Researcher: Which surface of the target does the binder cover?

Modeller: A patch of strands and neighboring loops on an LtfC/p132/Gp6 beta-sandwich domain-containing protein from Gordonia sp. The binder is a nanobody. All outcomes here are predictions, drawn from complexes that are themselves computed rather than measured.

Researcher: The target sequence is MAGHRPAHEALILSRGADFVHSWTIADLDPDLDPAVVARIEFARNPATTAAVITTWTASEITARTIAFRQESAVCDALPAGLRYRLMLTVPQTGDDLDICLAVGNVHRIQ

The starting nanobody is QVQLQESGGGLVQAGGSLTLSCAVSGLTSSLSAVGWFRQAPGKEREFVAAINLEVGTKYYTDSVKGRFTISRDNAKNTVFLQMNSLKPEDTAVYYCAAIRKDSTLRPMRPDAYGYWGQGTQVTVSS

Co-folded model of the target and the binder:
Amino acid sequence: MAGHRPAHEALILSRGADFVHSWTIADLDPDLDPAVVARIEFARNPATTAAVITTWTASEITARTIAFRQESAVCDALPAGLRYRLMLTVPQTGDDLDICLAVGNVHRIQ
Amino acid sequence: QVQLQESGGGLVQAGGSLTLSCAVSGLTSSLSAVGWFRQAPGKEREFVAAINLEVGTKYYTDSVKGRFTISRDNAKNTVFLQMNSLKPEDTAVYYCAAIRKDSTLRPMRPDAYGYWGQGTQVTVSS
């Protein structure tokens, strides 16, 4: 099997709460440079076939972690029935690499 | 042309705090990122922190995450490095640097940075 396999995990939102979460970057090729952009893309259908409705940009990036902080009002405004993809852009000579690190459903807890 | 001027260095006891400032002047709209590097005696220059000027993403080396905070004052074209819980191993000359928009954005690589300040000494005594 070829290619990086994204993690499958739900993205958890609580009504009225900020979204504050970090992904640990494990098992990426250690020869790759750290990510320069990380984003969460939201769509209704599986990410490979659906238009992106909205995108959140990472608040912090280190060699080992990617962190997001999103305000509760923005989180509460997301429609139901979304899936997400965590996408990284990693620089290299020539074209940058786009890597999908995680995918899953957006799960709202009330 | 872009010029970078660091300030705020000095001597502090372990566990203390310092704020470094980097005043950025000139054609600042041509920059994609501002970062901080440090060089201790006998060691290579190493990445500390950076901020993406367009989207606001902050980058940190692992050893300073949670202790150092990079921030920006857009009105004054100034980038700050708040250094808390300082340790003797943080002792170094700290350099402010900037990446041009027409360069590859590699915030943690010194060779991505086209503009450099003169450096400011930070000394943390035990």

Numbering is sequential along each chain, with no antibody scheme, and all mutations are in the binder. What happens with p.Tyr59Pro and p.Arg106Tyr?

Modeller: Tyr59, in CDR2, rests against target Val36 and Ile61 and hydrogen-bonds to the Val36 backbone. Arg106, in CDR3, forms a salt bridge with target Asp33 and lies against Pro91. The calculation strongly disfavors this mutant and finds no reliable pose. Proline may distort the binder's backbone, but either mutation could be responsible.

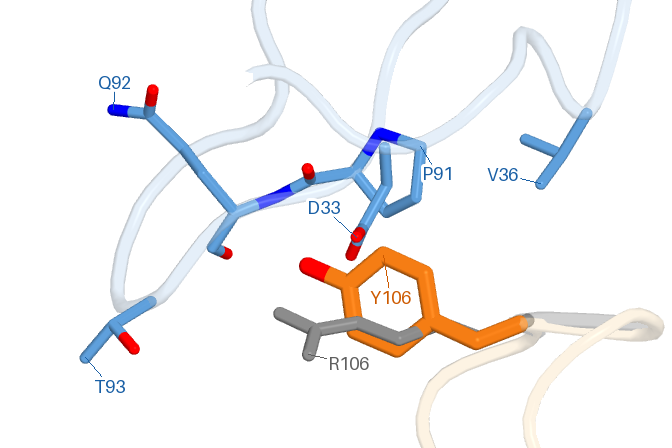
The p.Arg106Tyr mutation is overlaid on the earlier pose near target Asp33 and Pro91, with the old side chain gray, the new one orange and target residues blue. Only one of the repeated predictions is pictured each time, with dashes for its possible hydrogen bonds; a bond that most other predictions lack is treated as absent in the text.

Researcher: What about p.Tyr59Arg with p.Arg109Thr?

Modeller: This replaces the same tyrosine and an arginine in CDR3 that also pairs with target Asp33. It ranks far lower than the starting design, with no dependable placement. A charge beside the nonpolar Val36 and Ile61 of the target could be costly, as could losing the salt bridge.

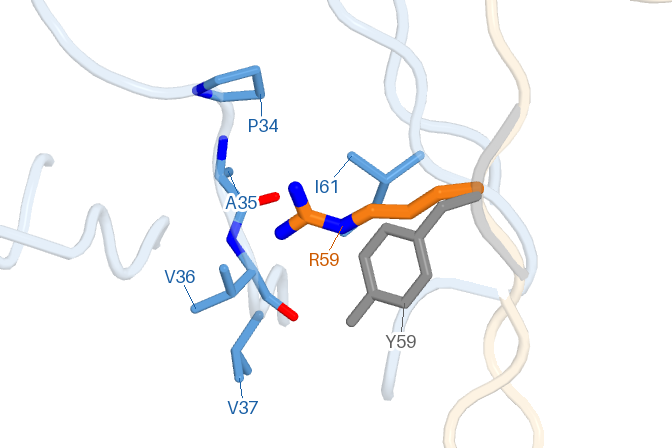
The p.Tyr59Arg mutation is superimposed on the earlier pose beside target Val36 and Ile61.

Researcher: And p.Thr104Arg alone?

Modeller: Thr104, in CDR3, only grazes target Pro91. The mutant comes out ahead in the prediction and becomes the best design so far. Arginine hydrogen-bonds to the backbone of target Gly94, so its length probably lets it reach a loop that threonine scarcely uses.

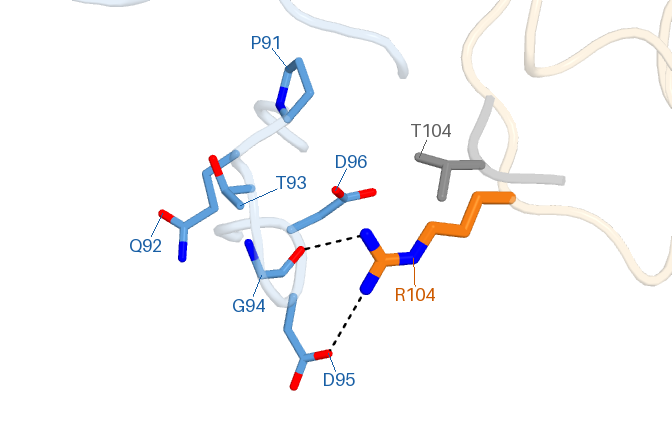
The p.Thr104Arg mutation is shown with the target loop from Pro91 to Asp96.

Researcher: With Arg104 in place, what does p.Met108Tyr do?

Modeller: Met108, in CDR3, leans on target Thr62. The mutant ranks about level, so methionine stays. Tyrosine contacts target Asp33, Pro34, Val36 and Pro91 and hydrogen-bonds to the Pro34 backbone. A ring evidently fits, though the contacts don't explain why it gains nothing.

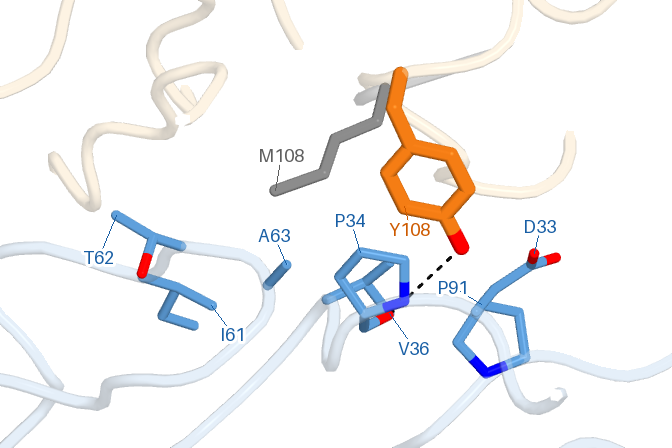
The p.Met108Tyr mutation appears among target Asp33, Pro34, Val36, Thr62 and Pro91.

Researcher: How does p.Tyr59Leu fare with p.Leu105Ser?

Modeller: Tyr59 still covers target Val36 and Ile61, while Leu105, in CDR3, just brushes target Val36 and Val37. The pair falls far behind in the prediction, without a trustworthy pose. Both mutations remove nonpolar surface near Val36, which may be the shared cost.

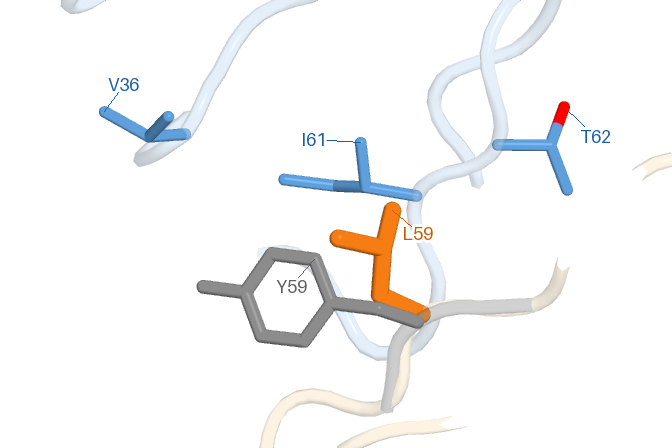
The p.Tyr59Leu mutation is laid over the earlier pose near target Val36, Ile61 and Thr62.

Researcher: Suppose we combine p.Thr57Tyr and p.Tyr59Ile.

Modeller: Binder Thr57, in CDR2, hydrogen-bonds to the backbone of target Ala58 and touches Ala58 and Ile61, the latter shared with Tyr59. This mutant is heavily disfavored, and its position on the target is uncertain. Tyrosine may be too bulky at 57, or isoleucine a poor substitute for the flat ring at 59.

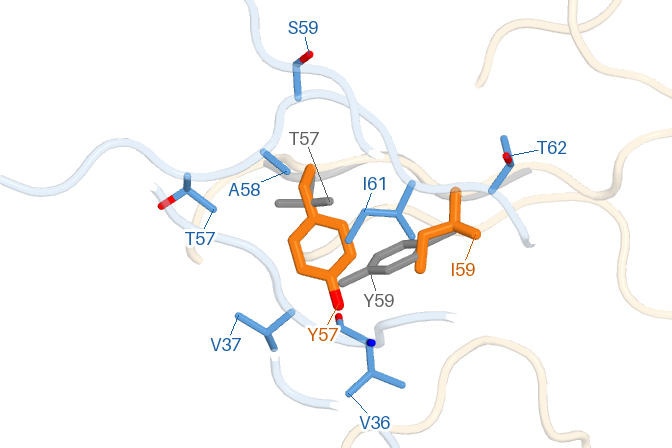
The p.Thr57Tyr and p.Tyr59Ile mutations are overlaid on the earlier pose near target Val36, Ala58 and Ile61.

Researcher: What does p.Tyr59His do by itself?

Modeller: It replaces the ring that covers target Val36 and Ile61 and bonds to the Val36 backbone. The ranking is essentially unchanged, and tyrosine is retained. Histidine keeps both packing contacts without the hydrogen bond, suggesting that a flat ring matters more here than the hydroxyl.

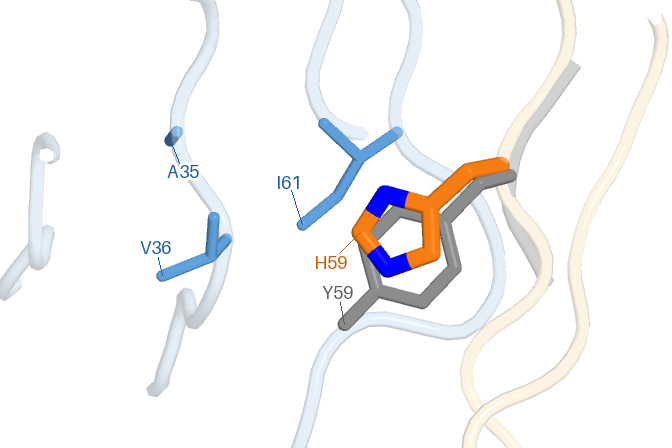
The p.Tyr59His mutation is shown beside target Ala35, Val36 and Ile61.

Researcher: How about p.Lys58Leu with p.Met108Phe?

Modeller: Lys58, in CDR2, makes backbone-to-backbone hydrogen bonds with target Ser59 and Ile61, as paired beta strands do. Met108 touches target Thr62. The calculation favors this mutant, making it the best design so far. Leucine preserves the backbone bonds, and phenylalanine contacts target Pro34 as well as Thr62. Aromatic rings often pack well on proline, which may help, but the mutations arrive together.

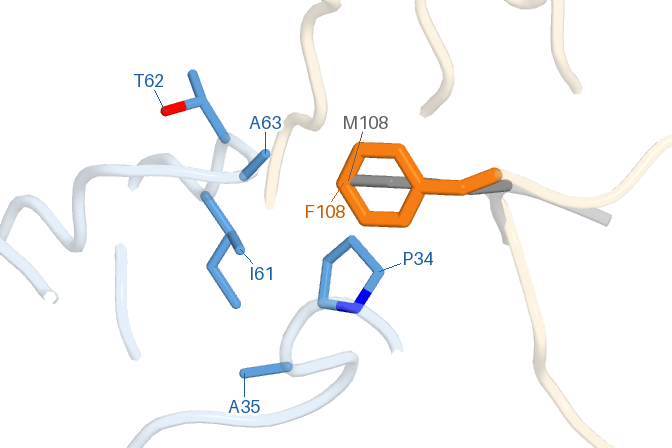
The p.Met108Phe mutation appears beside target Pro34 and Thr62.

Researcher: From that design, what follows from p.Tyr59Trp and p.Phe108Ile?

Modeller: These replace the ring on target Val36 and Ile61 and the ring on target Pro34 and Thr62. The mutant ranks much lower, and no convincing pose emerges. Tryptophan might crowd its site, or isoleucine might fit poorly; this pair cannot tell us which.

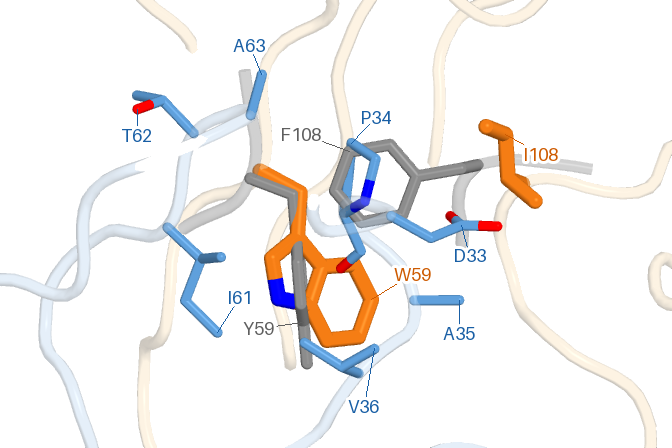
The p.Tyr59Trp and p.Phe108Ile mutations are shown with target Pro34, Val36, Ile61 and Thr62.

Researcher: And p.Phe108Ile on its own?

Modeller: Only the ring against target Pro34 and Thr62 changes. This too comes out far behind in the prediction, with no settled pose, so isoleucine is enough to account for the previous result. Since methionine, tyrosine and phenylalanine all fit, the site may need reach that a shorter, beta-branched side chain lacks.

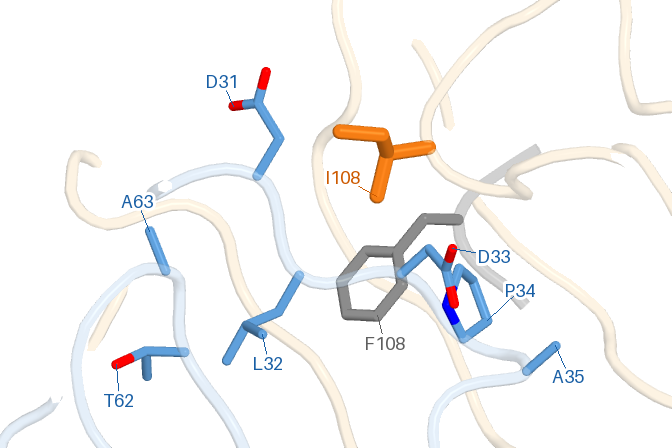
The p.Phe108Ile mutation is shown near target Asp33, Pro34 and Thr62.

Researcher: What is predicted for p.Arg106Gln?

Modeller: In the best design so far, Arg106 rests on target Pro91 without its original salt bridge. The calculation has no real preference, and arginine stays. Glutamine keeps the Pro91 contact, so positive charge seems dispensable here.

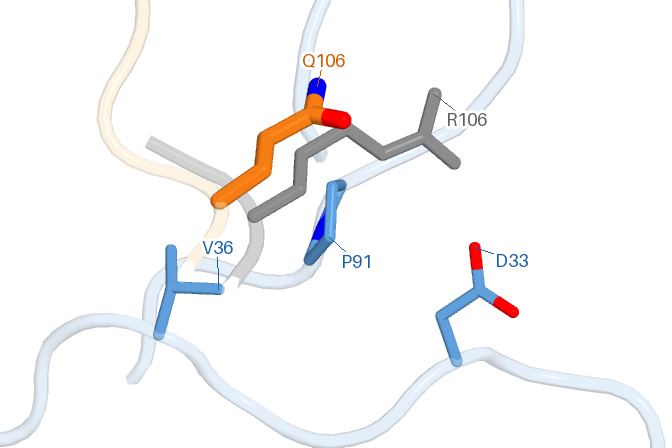
The p.Arg106Gln mutation appears with target Asp33, Val36 and Pro91.

Researcher: Where does p.Leu58Ile with p.Phe108Lys land?

Modeller: Leu58 pairs with the backbone of target Ser59 and Ile61, and Phe108 sits against target Pro34 and Thr62. The mutant ranks far lower and cannot be placed with confidence. Lysine has length, but its charge may suit this site poorly. The change at 58 could also contribute.

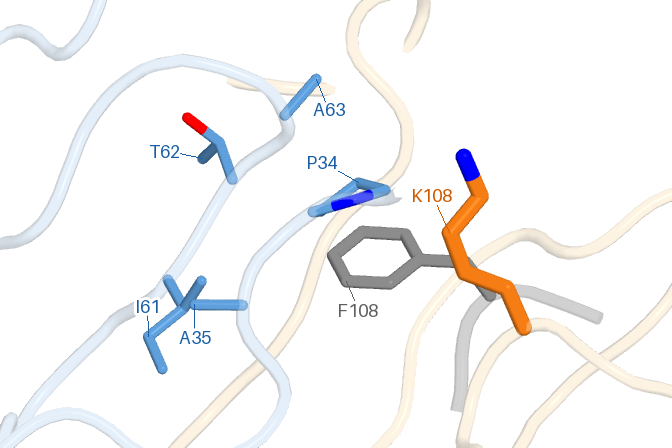
The p.Phe108Lys mutation is shown near target Pro34, Ile61 and Thr62.

Researcher: What about p.Leu58Ser?

Modeller: Leucine meets target Ser59 and Ile61 through its backbone. The mutant comes out about even, so leucine is kept. Serine makes the same bonds, although binder Asp62 loses a salt bridge with target Arg64. The side chain at 58 seems secondary, which hints that Phe108 supplied the earlier gain.

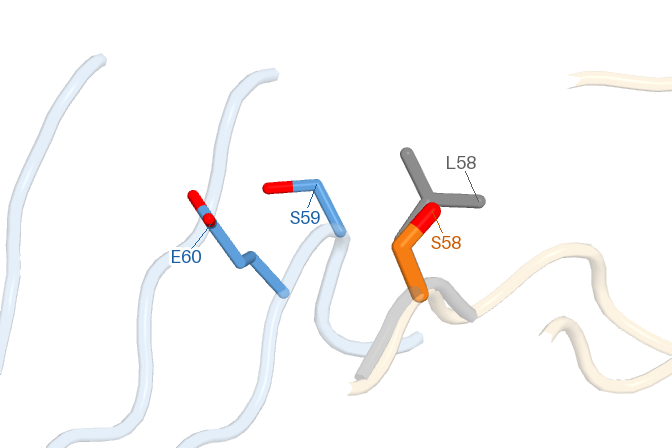
The p.Leu58Ser mutation appears beside target Ser59 and Glu60.

Researcher: Consider p.Leu105Tyr together with p.Arg106Trp.

Modeller: Leu105 makes only glancing contact with target Val36, and Arg106 lies on target Pro91. This mutant ranks higher and is now the best design so far. Tyrosine packs against target Val36 and Val37, while tryptophan spreads over Asp33, Pro91 and Gln92. Binder Phe108 trades target Thr62 for Val36, and binder Arg109 loses its salt bridge with Asp33. Broader aromatic packing probably outweighs those losses, though neither mutation can be credited separately.

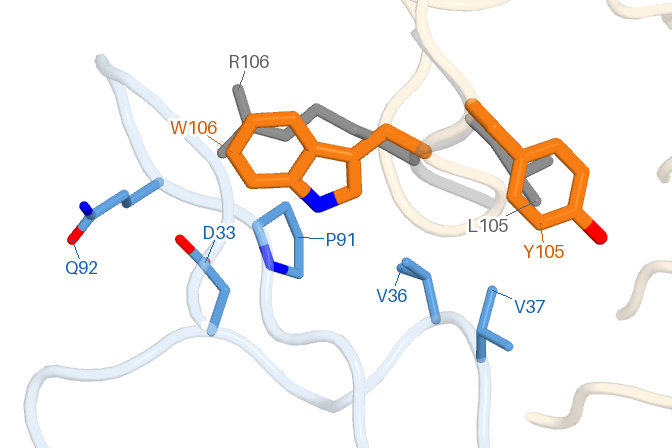
The p.Leu105Tyr and p.Arg106Trp mutations are shown with target Asp33, Val36, Val37, Pro91 and Gln92.

Researcher: Building on that, what do p.Leu58Phe and p.Pro107Ile do?

Modeller: Leu58 supplies the backbone pairing, and Pro107, in CDR3, sits on target Val36. The pair is disfavored by the calculation. Both replacements keep those interactions. Binder Thr57 gains contact with target Glu60, and binder Asp62 and Phe108 with target Thr62, while Trp106 leaves target Asp33. The contacts give no clear explanation; perhaps proline's rigidity helps shape the loop.

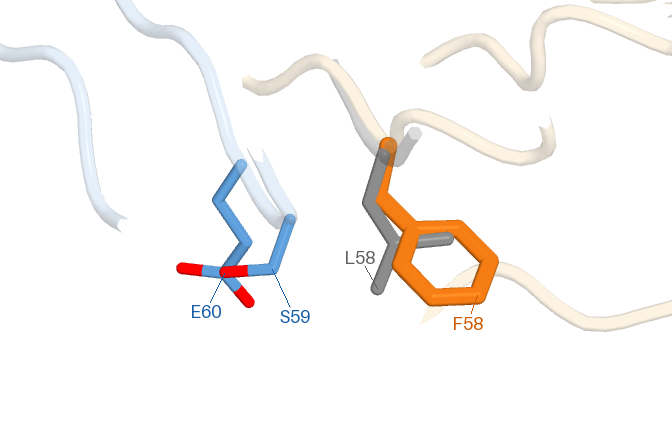
The p.Leu58Phe mutation appears next to target Ser59 and Glu60.

Researcher: And p.Tyr59Trp with p.Tyr105Phe?

Modeller: Tyr59 covers target Val36 and Ile61 and bonds to the Val36 backbone, while Tyr105 spans target Val36 and Val37. The mutant comes out behind in the prediction. Trp59 keeps the packing but bonds to the backbone of target Ala35 instead. Phe105 loses Val37, and Trp106 gains a hydrogen bond to target Asp33. Either the larger ring at 59 or the reduced coverage at 105 might be the cost.

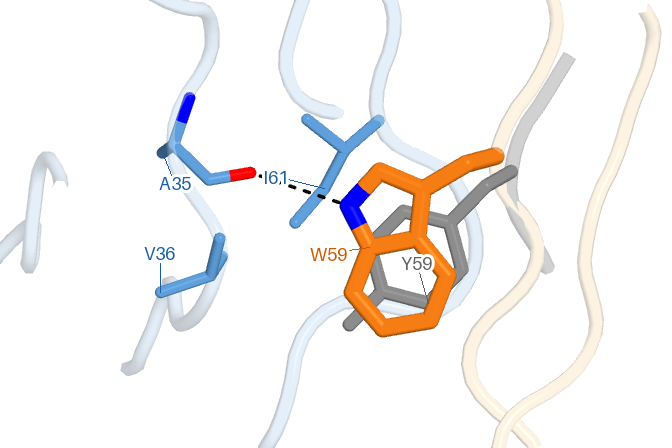
The p.Tyr59Trp mutation is shown with target Ala35, Val36 and Ile61.

Researcher: What happens with p.Val55Asn and p.Tyr59Arg?

Modeller: Val55, in CDR2, rests on target Thr57, and Tyr59 on target Val36 and Ile61. The calculation strongly disfavors the mutant, leaving its pose unresolved. Both mutations put more polar groups at packing contacts. Arginine at 59 again accompanies a large drop, though never as the sole change.

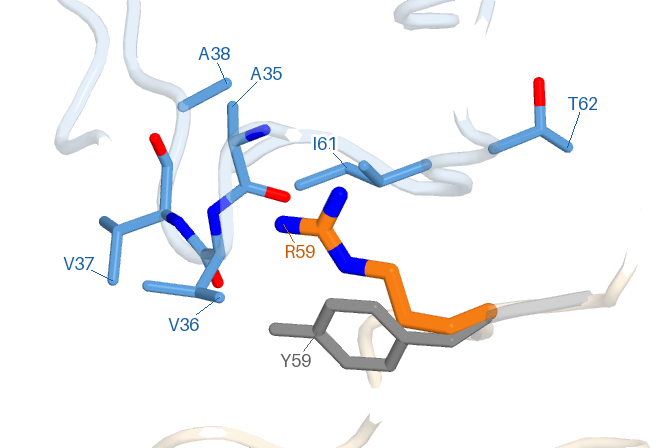
The p.Tyr59Arg mutation is overlaid on the earlier pose near target Val36, Val37 and Ile61.

Researcher: Which design is best overall?

Modeller: The one carrying p.Lys58Leu, p.Thr104Arg, p.Leu105Tyr, p.Arg106Trp and p.Met108Phe. It ranks far higher than the start, with a confidently predicted interface. Its sequence is QVQLQESGGGLVQAGGSLTLSCAVSGLTSSLSAVGWFRQAPGKEREFVAAINLEVGTLYYTDSVKGRFTISRDNAKNTVFLQMNSLKPEDTAVYYCAAIRKDSRYWPFRPDAYGYWGQGTQVTVSS

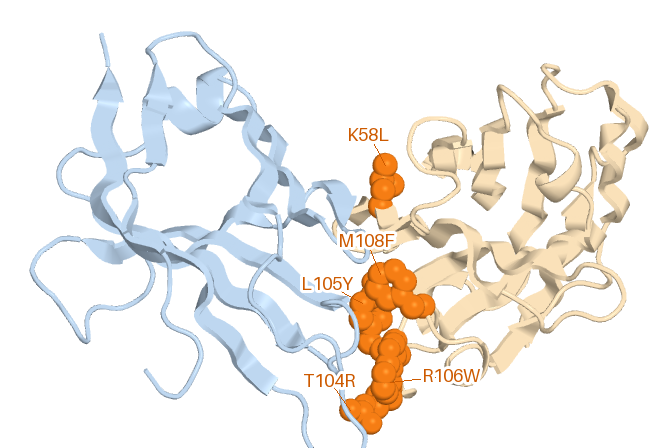
The final complex shows the target in pale blue, the binder in pale orange and side chains that differ from the start as orange spheres.

Researcher: What does this target want from a binder?

Modeller: The predictions favor backbone pairing along one strand, with aromatic packing beside it. Binder Leu58 and Tyr60 pair with the target's backbone at Ser59 and Ile61, flanked by binder Val55 and Thr57 and a salt bridge from Lys65 to target Glu60. Position 58 accepts lysine, leucine or serine. Position 59 appears to need a flat ring over target Val36 and Ile61, with tyrosine and histidine about equal.

In CDR3, they favor a long hydrogen-bond donor at 104: in the final model, arginine reaches the backbone of target Gln92 and Gly94 and forms a salt bridge with Asp96. They also favor tyrosine at 105 on target Val36 and Val37, tryptophan at 106 over Asp33, Pro91 and Gln92, and phenylalanine at 108 on Pro34 and Val36, with Pro107 retained between them.

The clearest thing to avoid is isoleucine at 108. Lysine there, nonaromatic residues or tryptophan at 59, and replacing Pro107 are also disfavored, though only in combination with other mutations.